User: What is the target, and where does the binder meet it?

Reply: It is the Fe-S cluster assembly protein HesB from Nocardioides plantarum, or possibly one domain of it. The site includes a helix from Thr10 to Thr16, the following loop, a patch from Pro42 to Thr44, and a strand-and-loop stretch from Ile79 to Val85. All structures and binding outcomes here are computed, not measured.

User: The target sequence is: MLTLTENASTIVRDITAQPEHTETAGLRIAADGDPSSFTIAPVTGAEPADLVVEQAGATVFLDEGAAEVLDDKILDAAIDDQGRVEFALAHQA

The starting binder, a nanobody, is: EVQLVESGGGQVETGGSLRLSCQASGSVSRIWRMAWFRQRPGKEREFVATILIRSGLTTYGSSVKGRFTISRDNAKSTVYLQMNSLKPEDTAVYYCYALTWTEESWGQGTQVTVSS

Modelled complex:
């Protein structure tokens, strides 16, 4: 199962905290049929077949392809020195 | 829609300090990130500092790290930039920036001039 670092949980909570969608919003990671790359975006709710991962108040939605590929991964996030939010994946130890 | 108004710019001598303010209005509850950018004469706009509104997580550009501090007052929908140990190369127009899911907003800018 995908896990989040403390930094990733914090950043996901900040991005997805929308007052009109507080109970349904999350960060969606999708393969869209291409497991070599992912799209990552905040969304107002899960798609019907999404896997939901909740950790430390952060909600992540995974499409079927992402759920299979990311099952043994850790999601990390940081803000780089150009002010951009960067996401990274690592193997669980 | 989000509107941003900067204040606190001005002229100061090398080594001095200034504090910039940026007040947000409009759909402020949708803002998840605010930042400061600057544009030096003849240069492209460059990143200065950012803060995530709910967590308070901050990051700085390498040229200002250790000298500038970004902070927030969420009750006033305001972020600040405390600028210490100012140098002539910090002379620029400083822009406030806010990000929601669907749009980014910019202030009109405030001039900071650091004299030798």
């Amino acid at each position: 199962m995908l896990t989040l670092t403390e930094n990733a949980s914090t950043i996901v909570r900040d991005i997805t905290a929308q007052p009109e969608h507080t109970e349904t919003a999350g960060l969606r990671i999708a393969a869209d049929g291409d497991p070599s790359s992912f799209t990552i975006a905040p969304v107002t709710g899960a798609e019907p077949a999404d896997l939901v991962v909740e950790q430390a108040g952060a909600t992540v939605f995974l499409d079927e392809g992402a759920a299979e590929v990311l099952d043994d991964k850790i999601l990390d996030a940081a803000i780089d020195d150009q002010g951009r939010v960067e996401f990274a994946l690592a193997h669980q130890a | 829609e989000v509107q941003l108004v900067e204040s606190g710019g001005g002229q100061v001598e090398t080594g001095g300090s200034l504090r910039l303010s940026c007040q947000a209005s409009g759909s402020v509850s949708r803002i998840w990130r605010m930042a400061w950018f600057r544009q030096r004469p003849g240069k492209e706009r460059e990143f200065v500092a950012t803060i995530l509104i709910r967590s308070g997580l901050t990051t700085y550009g390498s040229s200002v790290k250790g000298r500038f501090t970004i902070s927030r007052d969420n009750a006033k929908s305001t972020v600040y930039l405390q600028m210490n140990s100012l140098k002539p190369e910090d002379t620029a127009v400083y822009y406030c920036y806010a990000l929601t899911w669907t749009e980014e907003s910019w202030g009109q800018g405030t001039q900071v001039t650091v004299s030798s």

How do they fit together?

Reply: Numbering runs sequentially along each chain, without an antibody scheme. The binder's CDR1 reaches the target's Ile15, Pro19, Gly83 and Val85, while CDR2 lies against Ile11, Asp14, Ala17 and Ile79. Trp101 in CDR3 sits between the helix end and the Pro42 patch, and framework Phe47 covers target residues Asp81 to Gly83.

User: In the first round, what would you expect Ile53Tyr, in the binder's CDR2, to do to binding strength?

Reply: Weaken it, by prediction, so the starting design stays. Both side chains only graze the target's Asp14, so the ring adds no useful contact. Meanwhile, the binder's Arg54 loses its backbone hydrogen bond to Asp14, suggesting that tyrosine disturbs the loop.

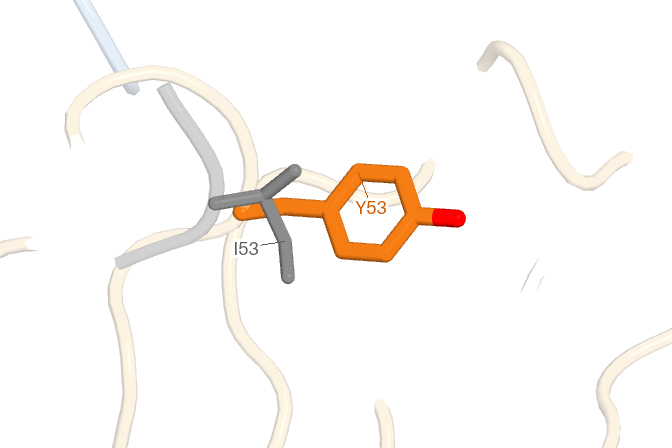
Ile53Tyr, with no target residue near enough to draw; close-ups show the old side chain in gray, the new in orange and target residues in blue. Here and below, any dashes link polar atoms that lie close in one sampled model; the text counts only contacts that most of the models share.

User: Does Arg54Leu, next door, change how well the binder holds on?

Reply: The predicted hold becomes firmer, making this the best design so far. Arginine touches the target's Ala17. Leucine rests against Asp14 instead and keeps the backbone hydrogen bond to it, although the binder's Trp101 loses contact with Thr16. A compact side chain may fit the helix better, and dropping a positive charge near the target's Arg13 may help.

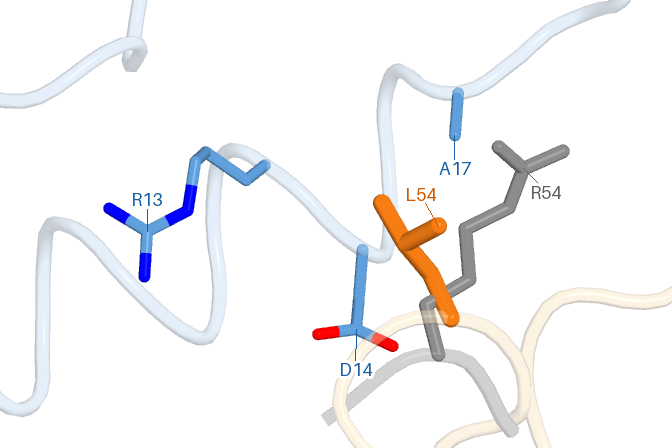
Arg54Leu with target residues Arg13, Asp14 and Ala17.

User: If that design acquires Thr59Ile in CDR2, which way does binding move?

Reply: It stays about flat in the model, so threonine remains. Either residue leans on the target's Ile79. Elsewhere, the binder's Trp32 loses Val85 and its Leu52 loses Ile11. A more hydrophobic side chain brings no evident net gain here.

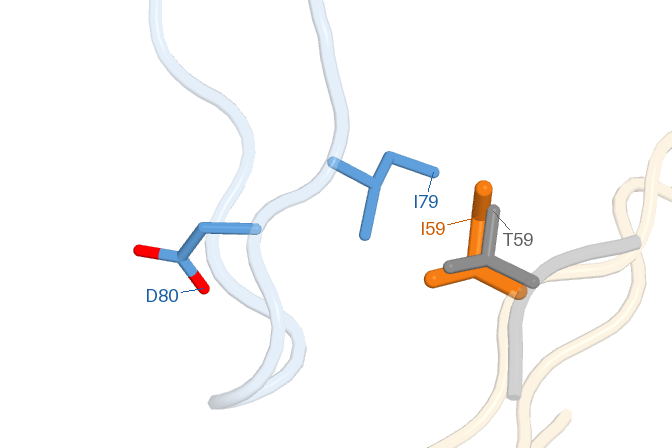
Thr59Ile with target residues Ile79 and Asp80.

User: Can Leu52Phe, also in CDR2, be regarded as beneficial?

Reply: No, it is predicted to be detrimental and is dropped. Leucine sits among the target's Ile11, Asp14 and Ile79. Phenylalanine keeps those neighbors and reaches Val85, but the binder's Thr50 comes away from Ile79. The ring may crowd this space despite its extra reach.

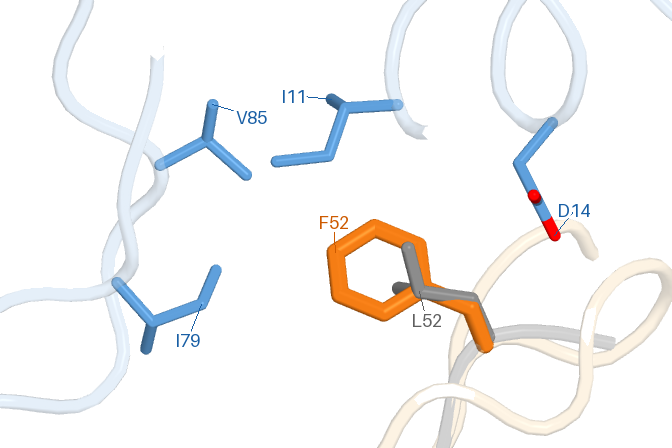
Leu52Phe with target residues Ile11, Asp14, Ile79 and Val85.

User: Is the Thr59Asn variant a stronger binder?

Reply: Yes, it is predicted to be stronger and joins Leu54 in the best design so far. Asparagine keeps threonine's contact with the target's Ile79 and adds hydrogen bonds to the backbone of Ile79 and Asp80. Its amide suits exposed backbone groups, which plausibly outweighs the binder's Leu52 losing touch with Ile11.

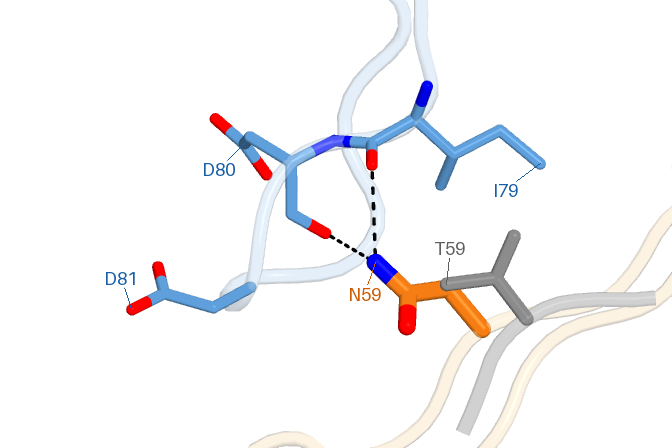
Thr59Asn with target residues Ile79, Asp80 and Asp81.

User: What would you expect from Leu54Phe?

Reply: Weaker predicted binding, so leucine stays. By now leucine lies against the target's Arg13 and Asp14, with a backbone hydrogen bond to Asp14. Phenylalanine touches Asp14 and Ala17 but gives up Arg13 and that bond. Being uncharged and hydrophobic is apparently not enough; shape seems to matter too.

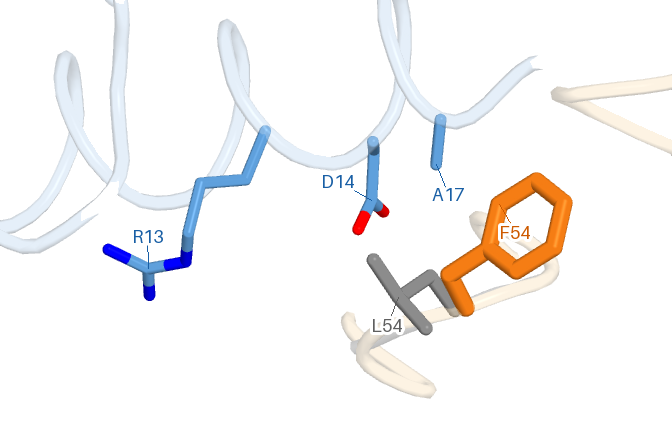
Leu54Phe with target residues Arg13, Asp14 and Ala17.

User: Does Leu52Ile affect the binder's hold?

Reply: The predicted hold is greatly reduced, and leucine is kept. It contacts the target's Asp14 and Ile79, whereas the isoleucine variant cannot be placed reliably, leaving no contacts to compare. Isoleucine is the same size but branches closer to the backbone, which may spoil the fit or the loop's shape.

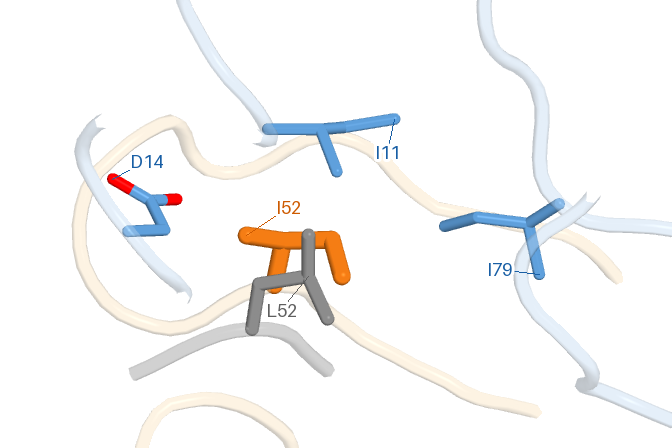
Leu52Ile with target residues Ile11, Asp14 and Ile79.

User: Suppose the best design so far takes on Trp32Met in CDR1. Where does binding go?

Reply: Sharply downward in the prediction, so the substitution is discarded. Tryptophan spans the target's Ile15 and Val85, linking the helix and strand sides of the site. With methionine, no dependable bound arrangement emerges. A slim, flexible chain probably cannot replace that broad, rigid surface.

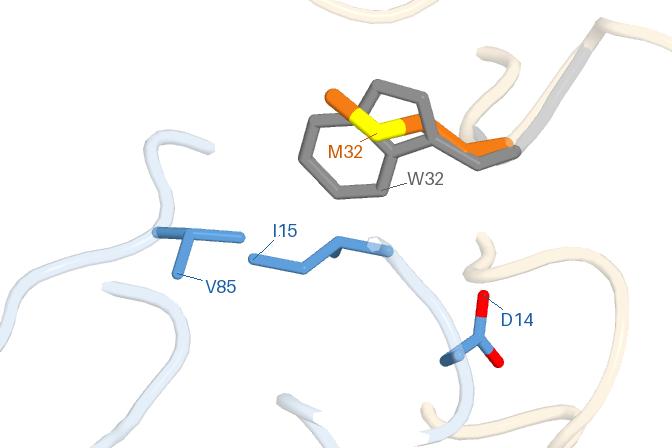
Trp32Met with target residues Asp14, Ile15 and Val85.

User: Is Asn59Lys helpful for engaging the target?

Reply: It is computed to be about neutral, so asparagine stays. Lysine still touches the target's Ile79 but trades the hydrogen bonds to its backbone and Asp80's for a salt bridge with Asp81. The binder's Phe47 also loses contact with Asp81. One polar interaction seems roughly to compensate for the other.

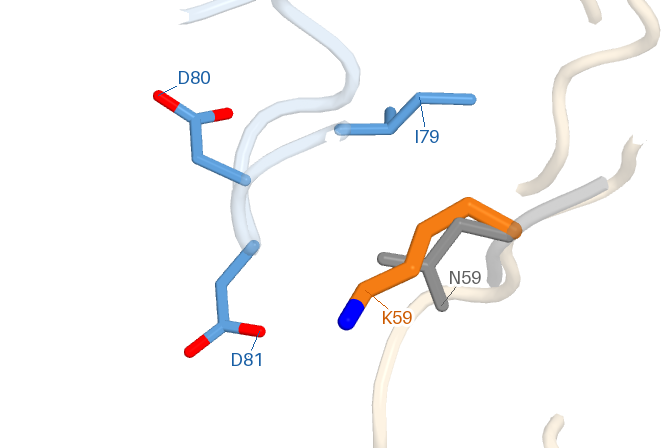
Asn59Lys with target residues Ile79, Asp80 and Asp81.

User: Does Trp101Ser, in CDR3, make a stronger binder?

Reply: No, a far weaker one by prediction, and tryptophan is retained. It hydrogen-bonds to the backbone of the target's Ile15 and nestles among Gln18, Ala25, Pro42, Val43 and Thr44. The serine variant has no trustworthy placement on the target. So small a residue presumably leaves this pocket empty, removing an anchor.

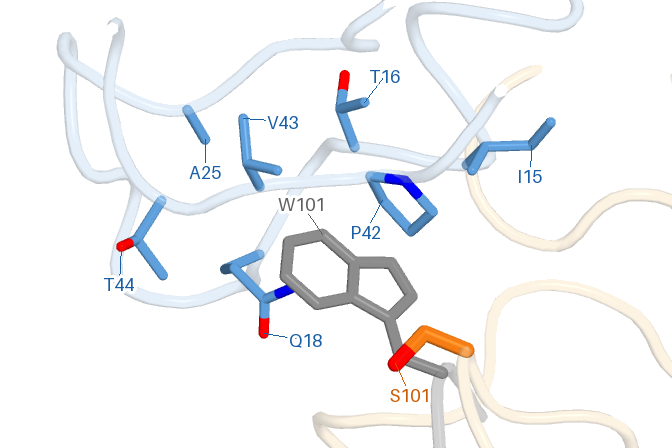
Trp101Ser with target residues Ile15, Thr16, Gln18, Ala25, Pro42, Val43 and Thr44.

User: What should Trp32Phe do to binding strength?

Reply: The model has it falling steeply, so Trp32 stays. Phenylalanine keeps the target's Ile15 but no longer reaches Val85, and renewed contact between the binder's Trp101 and Thr16 does not make up for it. Together with methionine, this suggests that the position needs tryptophan's full breadth, beyond simply being hydrophobic or aromatic.

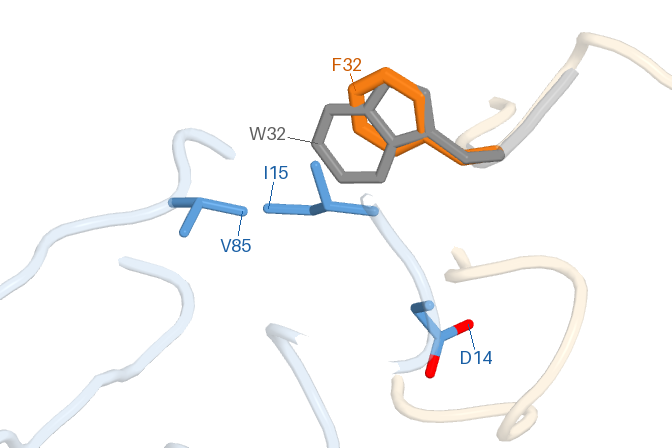
Trp32Phe with target residues Asp14, Ile15 and Val85.

User: Does Ser29Lys, in CDR1, alter the hold on the target?

Reply: The predicted hold is essentially unaffected, and serine remains. Both residues touch the target's Pro19 at the rim of the site. Lysine finds no charged partner, and its extra length can probably extend into solvent.

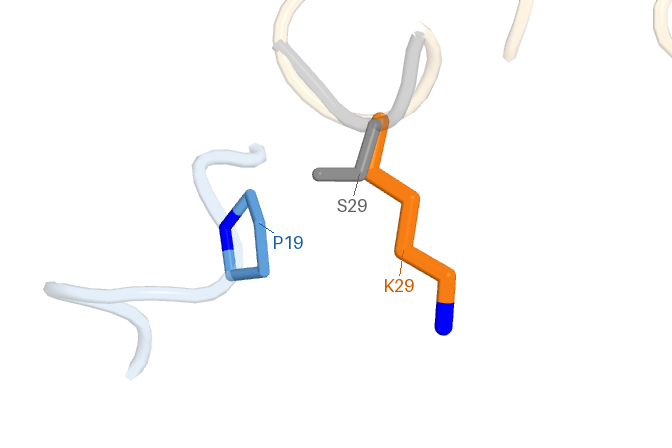
Ser29Lys with target residue Pro19.

User: If Ser55Asn is introduced in CDR2, which direction does binding take?

Reply: Far downward, as modelled, so serine is kept. It hydrogen-bonds to the target's Asp14 through both side chain and backbone. The asparagine variant's position on the target is too uncertain to interpret. A short hydroxyl suits a nearby carboxylate, and the longer amide may not fit that close geometry.

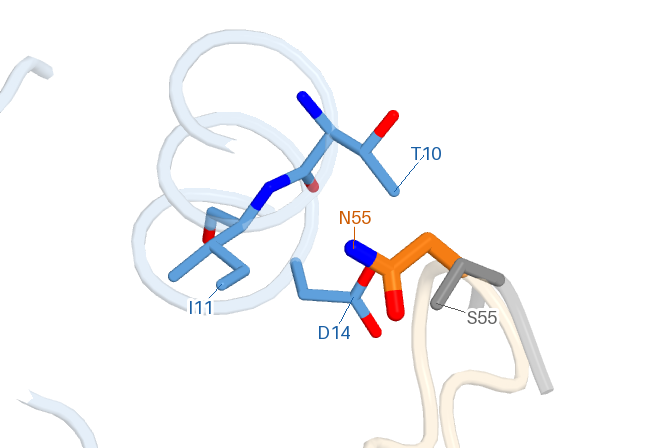
Ser55Asn, laid onto the earlier design's pose, with target residues Thr10, Ile11 and Asp14.

User: Would Leu52Arg count as beneficial?

Reply: No, it is predicted to be severely detrimental and is not adopted. Leucine's contacts with the target's Asp14 and Ile79 give way to a complex the model cannot settle on. Arginine could in principle pair with Asp14, but its length and charge likely suit the hydrophobic surroundings poorly. With phenylalanine and isoleucine also worse, this space appears to favor leucine's particular shape.

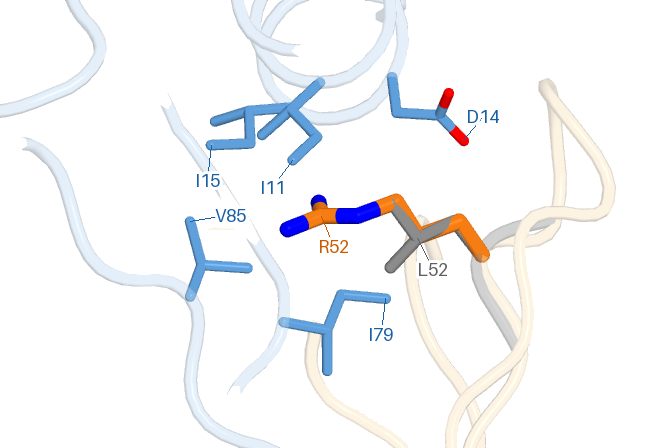
Leu52Arg, laid onto the earlier design's pose, with target residues Ile11, Asp14, Ile15, Ile79 and Val85.

User: Is the Ser29Thr variant any stronger?

Reply: No, it is predicted to bind about as well, so serine stays. Threonine touches the target's Pro19 just as serine does, and its added methyl gains no new partner. As with lysine, the position looks tolerant.

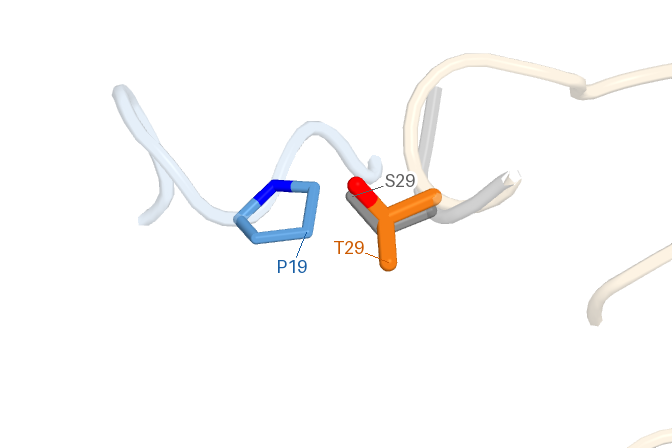
Ser29Thr with target residue Pro19.

User: What effect would you expect of Asn59Trp?

Reply: Binding is expected to weaken, so asparagine remains. Tryptophan touches the target's Ile11 and Ile79 but forfeits the hydrogen bonds to the Ile79 and Asp80 backbone.

Other binder contacts shift too. Leu52 swaps Ile79 for Ile11, Ser62 gains a backbone hydrogen bond to Asp81, Ser29 leaves Pro19, and Leu54 leaves Arg13. The bulky ring seems to nudge the interface while lacking the polar links that asparagine or lysine provides here.

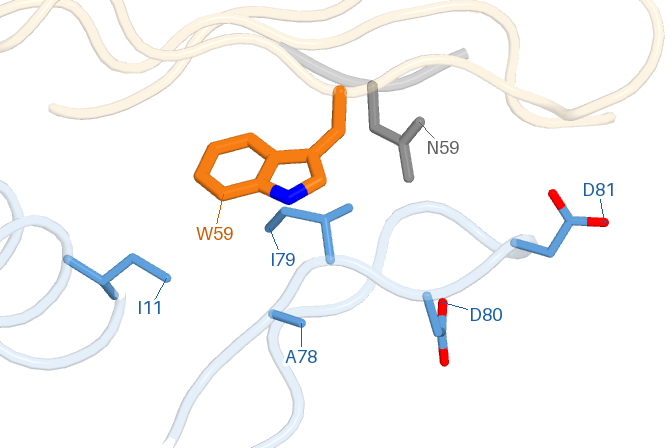
Asn59Trp with target residues Ile11, Ala78, Ile79, Asp80 and Asp81.

User: Does Arg33Asn, in CDR1, change how firmly the binder holds?

Reply: The predicted hold is about the same, and arginine stays. It hydrogen-bonds to the backbone of the target's Gly83, which asparagine only brushes. The binder's Arg30 also loses a salt bridge with Glu20. The contacts do not explain why these losses cost so little, though exposed polar links often contribute only modestly.

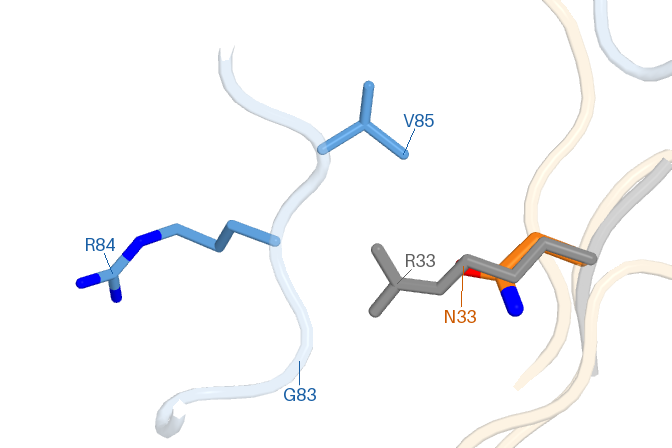
Arg33Asn with target residues Gly83, Arg84 and Val85.

User: Which design is best overall?

Reply: The one carrying Arg54Leu and Thr59Asn. It is predicted to bind far better than the start, and its interface is modelled with confidence.

Its sequence is: EVQLVESGGGQVETGGSLRLSCQASGSVSRIWRMAWFRQRPGKEREFVATILILSGLTNYGSSVKGRFTISRDNAKSTVYLQMNSLKPEDTAVYYCYALTWTEESWGQGTQVTVSS

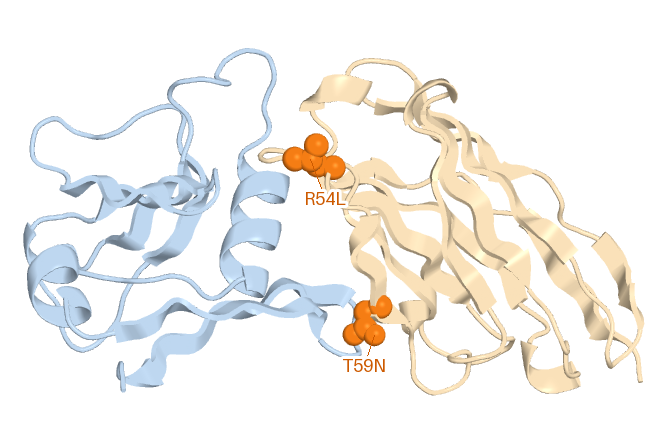
The whole final complex, with the target pale blue, the binder pale orange and the side chains that differ from the start as orange spheres.

User: What does this target want from a binder?

Reply: The predictions favor tryptophan at binder position 32, spanning the target's Ile15 and Val85, and at 101, filling the pocket beside Pro42. In CDR2 they favor leucine at 52 against Asp14 and Ile79, a small serine at 55 bonding to Asp14, and leucine at 54 along the helix. Position 59 does best with a polar partner for the target, either asparagine for the Ile79 and Asp80 backbone or lysine for Asp81.

Position 29 tolerates lysine or threonine, and 33 tolerates asparagine, without predicted gain. The predictions argue against shrinking either tryptophan, reshaping or charging Leu52, lengthening Ser55, and putting aromatic rings at 52, 53, 54 or 59.